# Reshaping a minibinder against an oomycete Mrr domain protein

The target is a type IV restriction endonuclease Mrr domain-containing protein from Oomycota, possibly just one domain of it.

Target sequence: MLGTLRTNREKGLAFEQQVVRLMQTLNCELQATQQSRDGGIDHQGFWTLPDLEVDVVTQCKNESKPVGVHYVREFHGVLSFFPRTTMGLFASASGYSLYAQRFFLRMTHPAILCTVDTKSGRLTSFLLNDRAQTLLPKLTVGSLFVNQEHALALTYGDKILG

Starting binder, 81 residues: QVKLEYPDKDPDYEKIIEKIEELLEKILNAKDKKELEKISEKAFDYIKKQASKAPKIIVYLALIALAIVMAQVIKKLLQKQ

The site centres on the target's strand from Thr140 to Val146, along with Asn147, Glu149 and the stretch from Ala151 to Gly162. The binder's first strand pairs with the target's through backbone hydrogen bonds, while its third helix lies across the neighbouring side chains.

All structures here are predicted, and every verdict on binding is computed from them, not measured. Each mutant is built on the incumbent, the best design so far, and compared with it.

## The paired strand and the helix beside it

V2W changes a binder strand residue that only grazes target Phe145. Predicted affinity falls sharply, and the mutant has no reliable docked structure. Tryptophan may be too bulky to fit beside the paired strands.

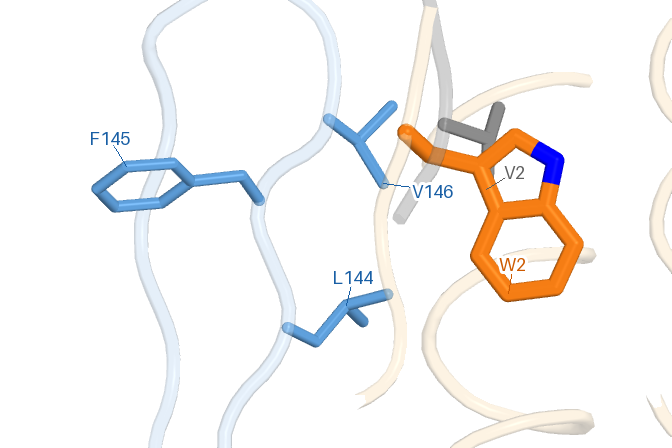
V2W near target Leu144, Phe145 and Val146, with the old side chain gray, the new one orange and target residues blue. These views use one predicted model apiece and draw its polar contacts as dashes; only those that persist from model to model count as bonds in the text.

L4A shortens binder Leu4, which rests against target Leu144. This mutant comes out far behind in the prediction, with no dependable binding mode. The leucine may help seat the strand, either against the target or against the binder's own core.

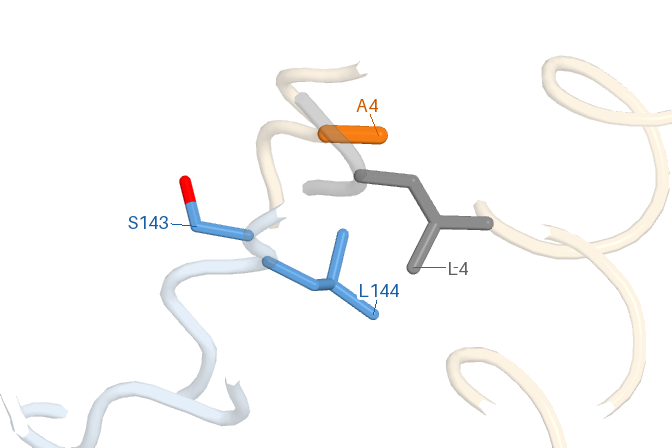
L4A beside target Ser143 and Leu144.

K3P and V69I come together. Binder Lys3 makes a backbone hydrogen bond with target Phe145, and Val69, in the third helix, touches target Val146. Predicted affinity decreases greatly, and the binder's placement becomes uncertain. Proline lacks the amide hydrogen used in strand pairing, making it a plausible culprit, though neither change is tested alone.

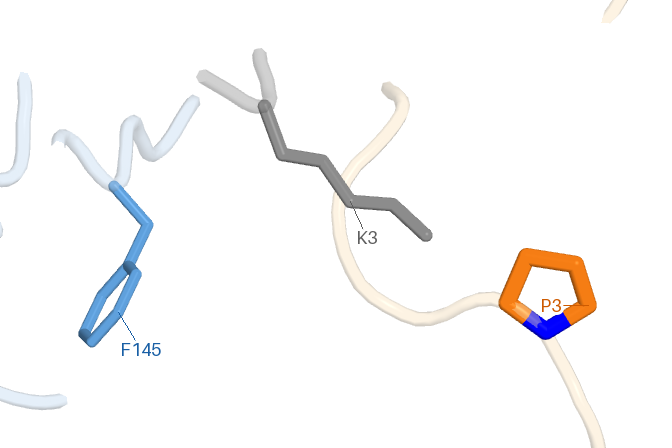
K3P next to target Phe145.

L61F and I68V both alter the third helix. Binder Leu61 nestles among target Gly142, Ser143, Leu144 and Ala153, while Ile68 meets Val146 and Glu149. The pair lands far behind in the prediction, without a convincing complex. The ring may crowd its site, or the valine may fall short of its partners.

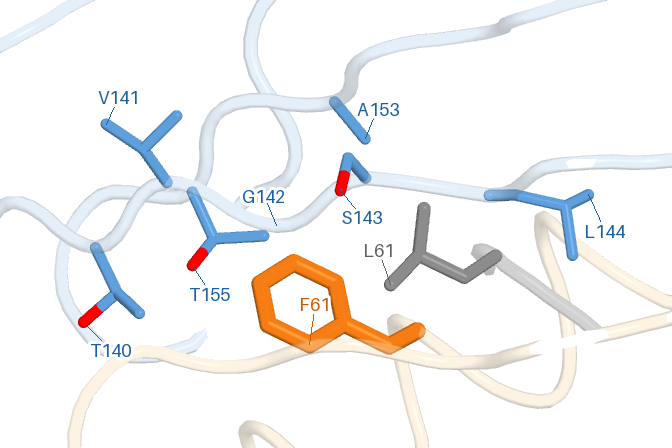
L61F amid target Thr140 to Leu144, Ala153 and Thr155.

L61V puts a smaller side chain into the same hollow around target Gly142 and Ala153. Predicted affinity falls steeply, and no trustworthy pose emerges. Valine is shorter and less comfortable in a helix, so the site probably suits leucine's particular reach and shape.

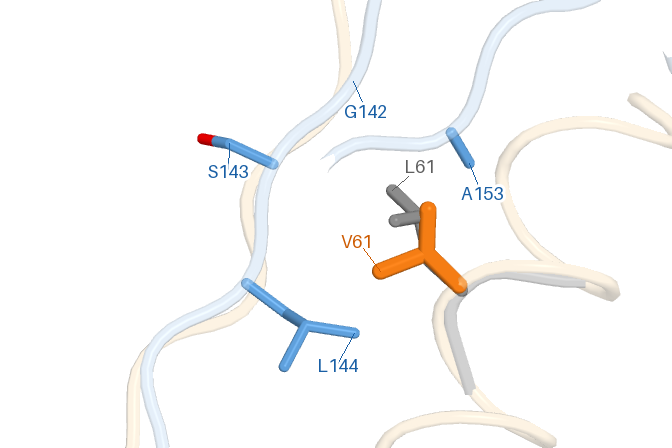
L61V facing target Gly142, Ser143, Leu144 and Ala153.

## Along the third helix and across to the strand

K56A trims binder Lys56, which lies against Asp158 in a target loop. Predicted affinity rises greatly, and this mutant becomes the incumbent. Ala56 still touches Asp158, and binder Gln72 gains a hydrogen bond to target Glu149, while the contacts of binder Tyr6 with Thr140 and Ile57 with Val141 disappear. The lysine had no modelled salt bridge to lose, and a compact, helix-friendly residue may let the helix settle better.

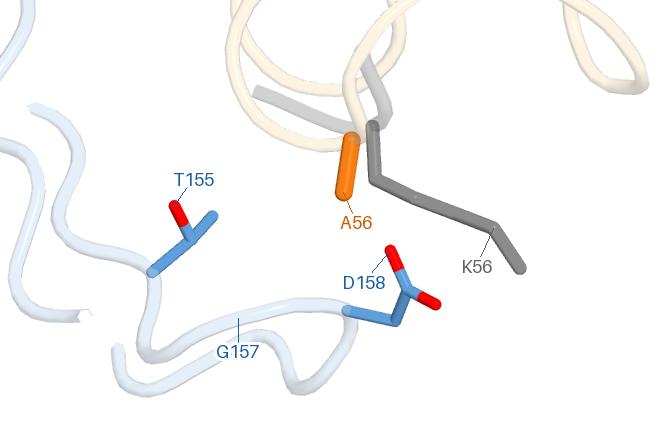
K56A near target Thr155, Gly157 and Asp158.

A65P replaces a mid-helix binder alanine that just brushes target Leu144 and Val146. The prediction puts it far behind and cannot dock it with confidence. Proline probably kinks the helix that carries much of the interface.

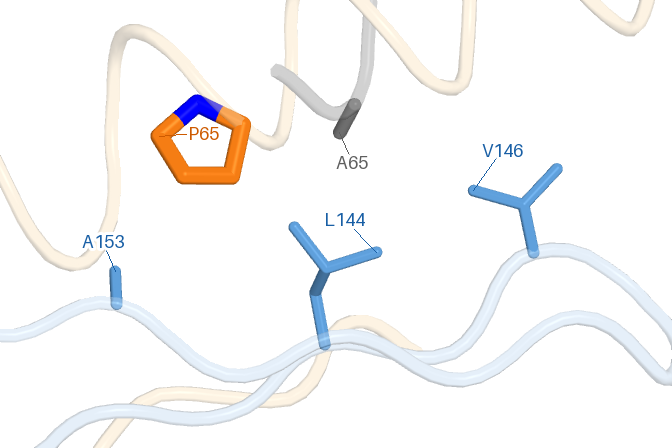
A65P with target Leu144, Val146 and Ala153.

A56N revisits binder Ala56, the contact with target Asp158. Predicted affinity decreases markedly, leaving no reliable pose. Since alanine outdoes both lysine and asparagine, this position seems to prefer a small nonpolar side chain.

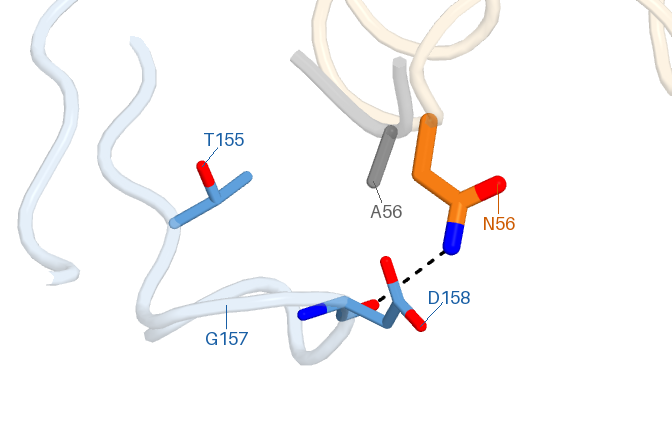
A56N near target Thr155, Gly157 and Asp158.

K3Q and I64V change the binder's backbone partner for target Phe145 and a helix residue lying on target Leu144. Together they come out well behind in the prediction, with no settled binding mode. Glutamine can still pair as a strand, so reduced coverage of Leu144 is one possible cause, but the effects cannot be separated.

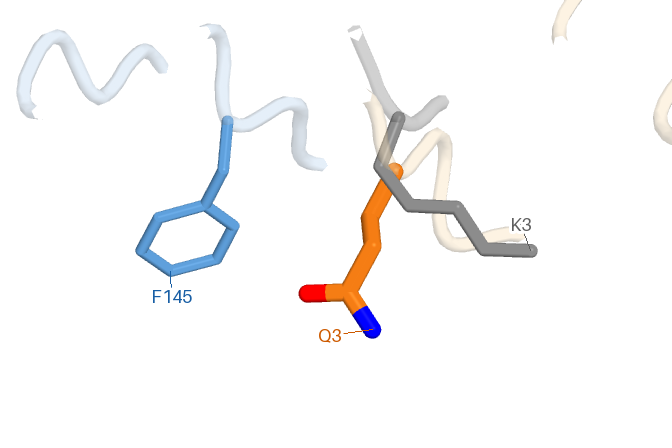
K3Q next to target Phe145.

Q72D alters binder Gln72, which hydrogen bonds to target Asn147, Glu149 and the backbone of Val146. Predicted affinity falls a long way. Asp72 makes only glancing contact with Val146 and Asn147. It is shorter, has no side-chain donor and brings negative charge toward Glu149, which likely explains the lost bonds.

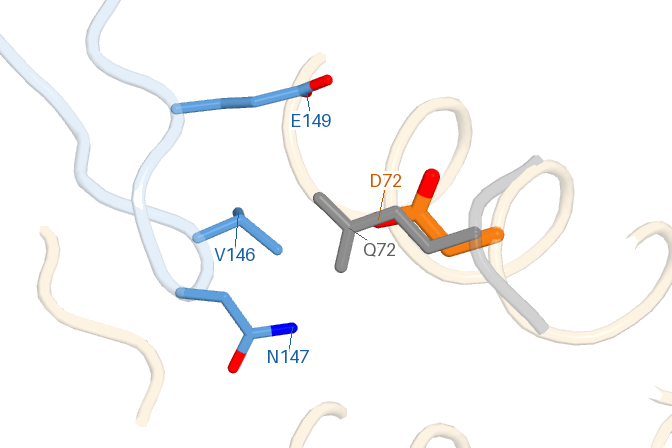
Q72D with target Val146, Asn147 and Glu149.

P7D and I68E replace binder Pro7, a loop residue on target Thr140, and Ile68, which lies on Val146 and Glu149. Predicted affinity decreases. Asp7 touches target Val141 and forms a backbone hydrogen bond with it. Glu68 keeps the old contacts but sits near the like charge of Glu149, and binder Gln72 loses its bond to that residue. Repulsion may outweigh the extra strand pairing.

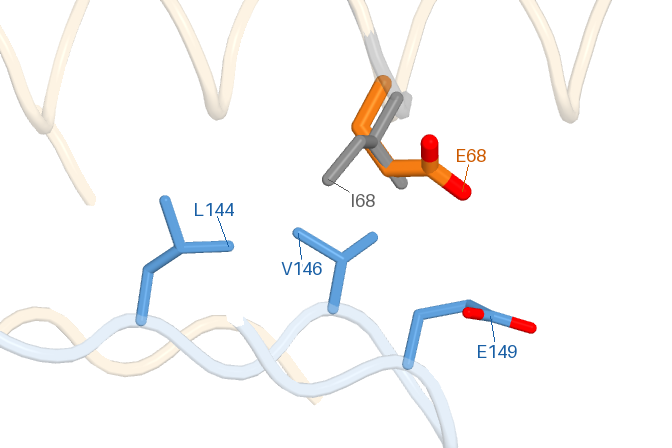
I68E with target Leu144, Val146 and Glu149.

A65K lengthens binder Ala65, in light contact with target Leu144 and Val146. The mutant comes out far behind in the prediction, its position on the target unresolved. Lysine suits helices, so the likelier trouble is a long, charged side chain in a tight hydrophobic space.

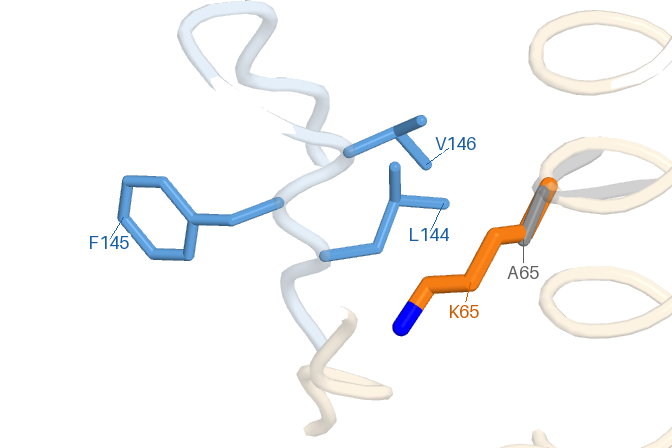
A65K facing target Leu144, Phe145 and Val146.

K3E and L4S change adjacent binder strand residues, one bonded to the backbone of target Phe145 and the other resting on Leu144. Predicted affinity falls heavily, and no credible complex forms. Losing leucine's bulk could be enough, as with L4A, so the effect of the charge reversal remains unknown.

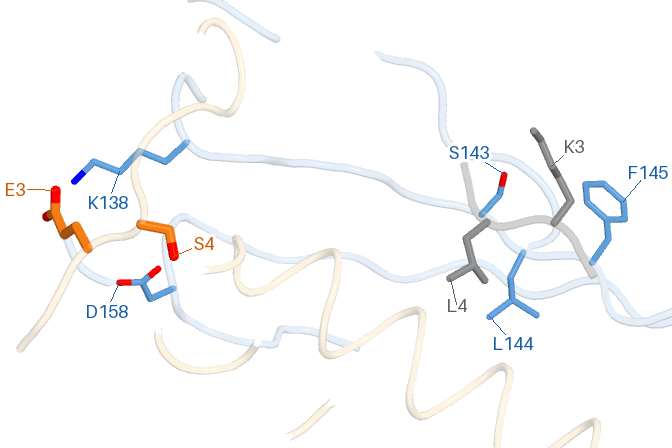
L4S and K3E with target Lys138, Ser143, Leu144, Phe145 and Asp158.

## The helix face over the target's sheet

I57L and I64P act on binder Ile57, which spans target Thr140, Gly142 and Ala153 to Thr155, and Ile64, which covers Leu144. Predicted affinity decreases sharply, with no dependable pose. A mid-helix proline is the natural suspect, so this says little about leucine at 57.

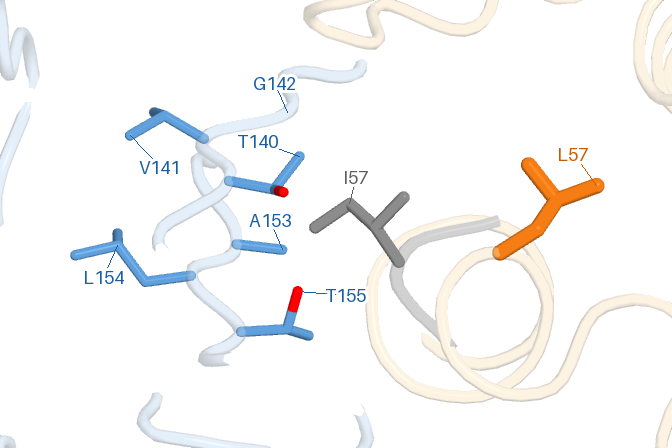
I57L over target Thr140 to Gly142 and Ala153 to Thr155.

Q1G and I64K replace binder Gln1, whose backbone bonds to target Asn147, and Ile64, the contact with Leu144. The mutant comes out ahead in the prediction, and both changes carry forward. Gly1 keeps the backbone bond and adds another to Asn147. Lys64 still lies on Leu144 and also hydrogen bonds to the backbone of target Leu152. Elsewhere, binder Leu28 picks up target Val146, and Ile57 leaves Leu154. Lysine's hydrocarbon stem and polar tip plausibly serve both needs here, though the gain cannot be assigned to either change.

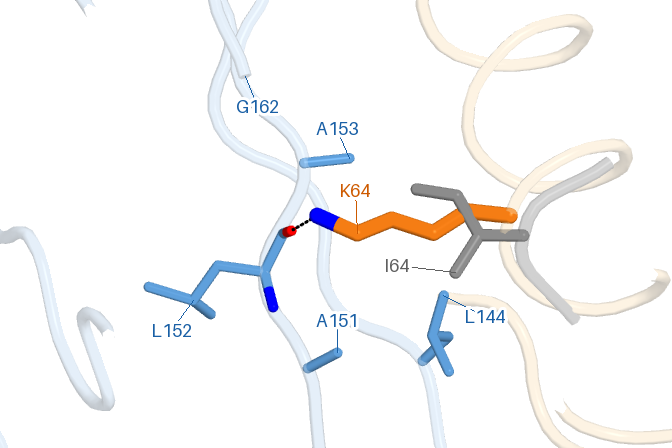
I64K with target Leu144, Ala151, Leu152, Ala153 and Gly162.

V59P changes a binder helix residue that has no steady contact with the target. It finishes far behind in the prediction and lacks a reliable docked structure. Contacts do not explain this, but proline probably distorts the helix between Ile57 and Leu61.

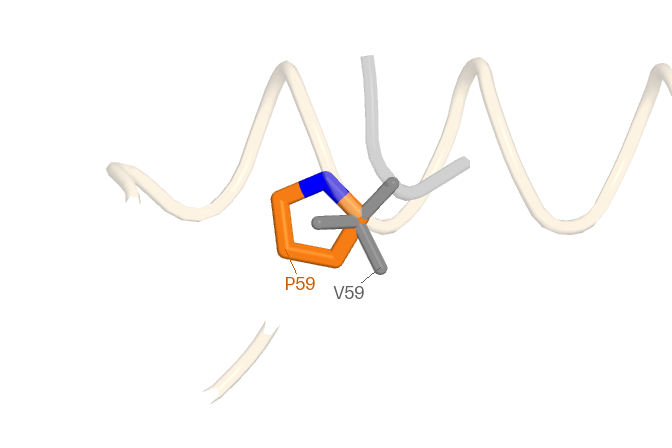
V59P, with no target residue close enough to be drawn.

Y60A removes the ring of binder Tyr60, which lies across target Ala153, Thr155, Ile160 and Gly162. Predicted affinity increases, and the mutant takes over as the incumbent. Ala60 retains only Ile160, but binder Ala56 now reaches target Thr155 and Ala65 settles onto Leu144, while Leu4 loses contact with Leu144. Removing the ring may let the helix sit closer to the sheet.

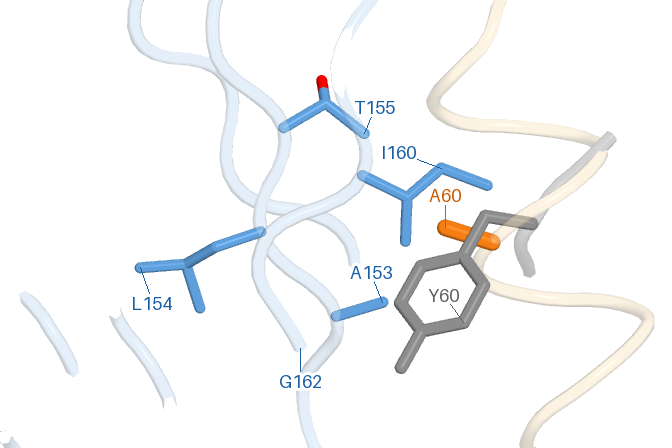
Y60A over target Ala153, Leu154, Thr155, Ile160 and Gly162.

## What this target wants

The best design overall carries Q1G, K56A, Y60A and I64K. It comes out far ahead of the start in the prediction, with a confidently modelled interface.

Final binder: GVKLEYPDKDPDYEKIIEKIEELLEKILNAKDKKELEKISEKAFDYIKKQASKAPAIIVALALKALAIVMAQVIKKLLQKQ

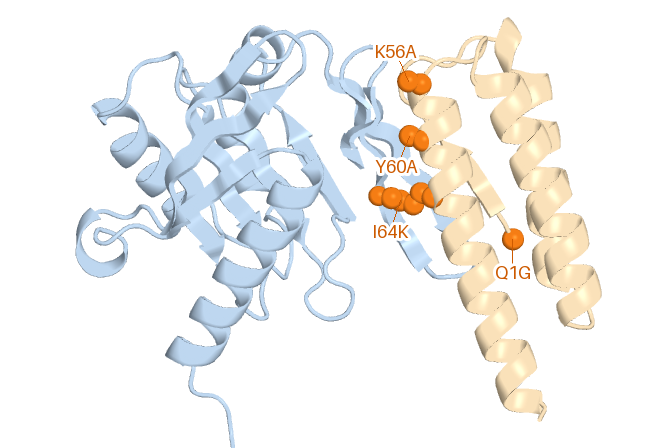
The final complex, with the target pale blue, the binder pale orange and side chains that differ from the start as orange spheres.

The predictions favor a binder strand whose residues 1, 3 and 5 pair through the backbone with target Asn147, Phe145 and Ser143. Valine at 2 and leucine at 4 are worth keeping, although Leu4 no longer packs against the target.

On the binder's helix, they favor hydrophobic Ile57 and Leu61 over the patch around target Gly142 and Ala153, with small alanines at 56, 60 and 65. Ile68 and Val69 cover target Val146, though neither is varied alone. Polar groups suit the rim, where they find partners: binder Gln72 reaches target Val146, Asn147 and Glu149, and Lys64, introduced alongside Gly1, reaches the backbone of Leu152.

The predictions argue against proline within the paired strand or third helix, a bulky ring at binder position 2, shrinking Leu4 or Leu61, larger polar residues at 56 or 65, and acidic side chains near target Glu149.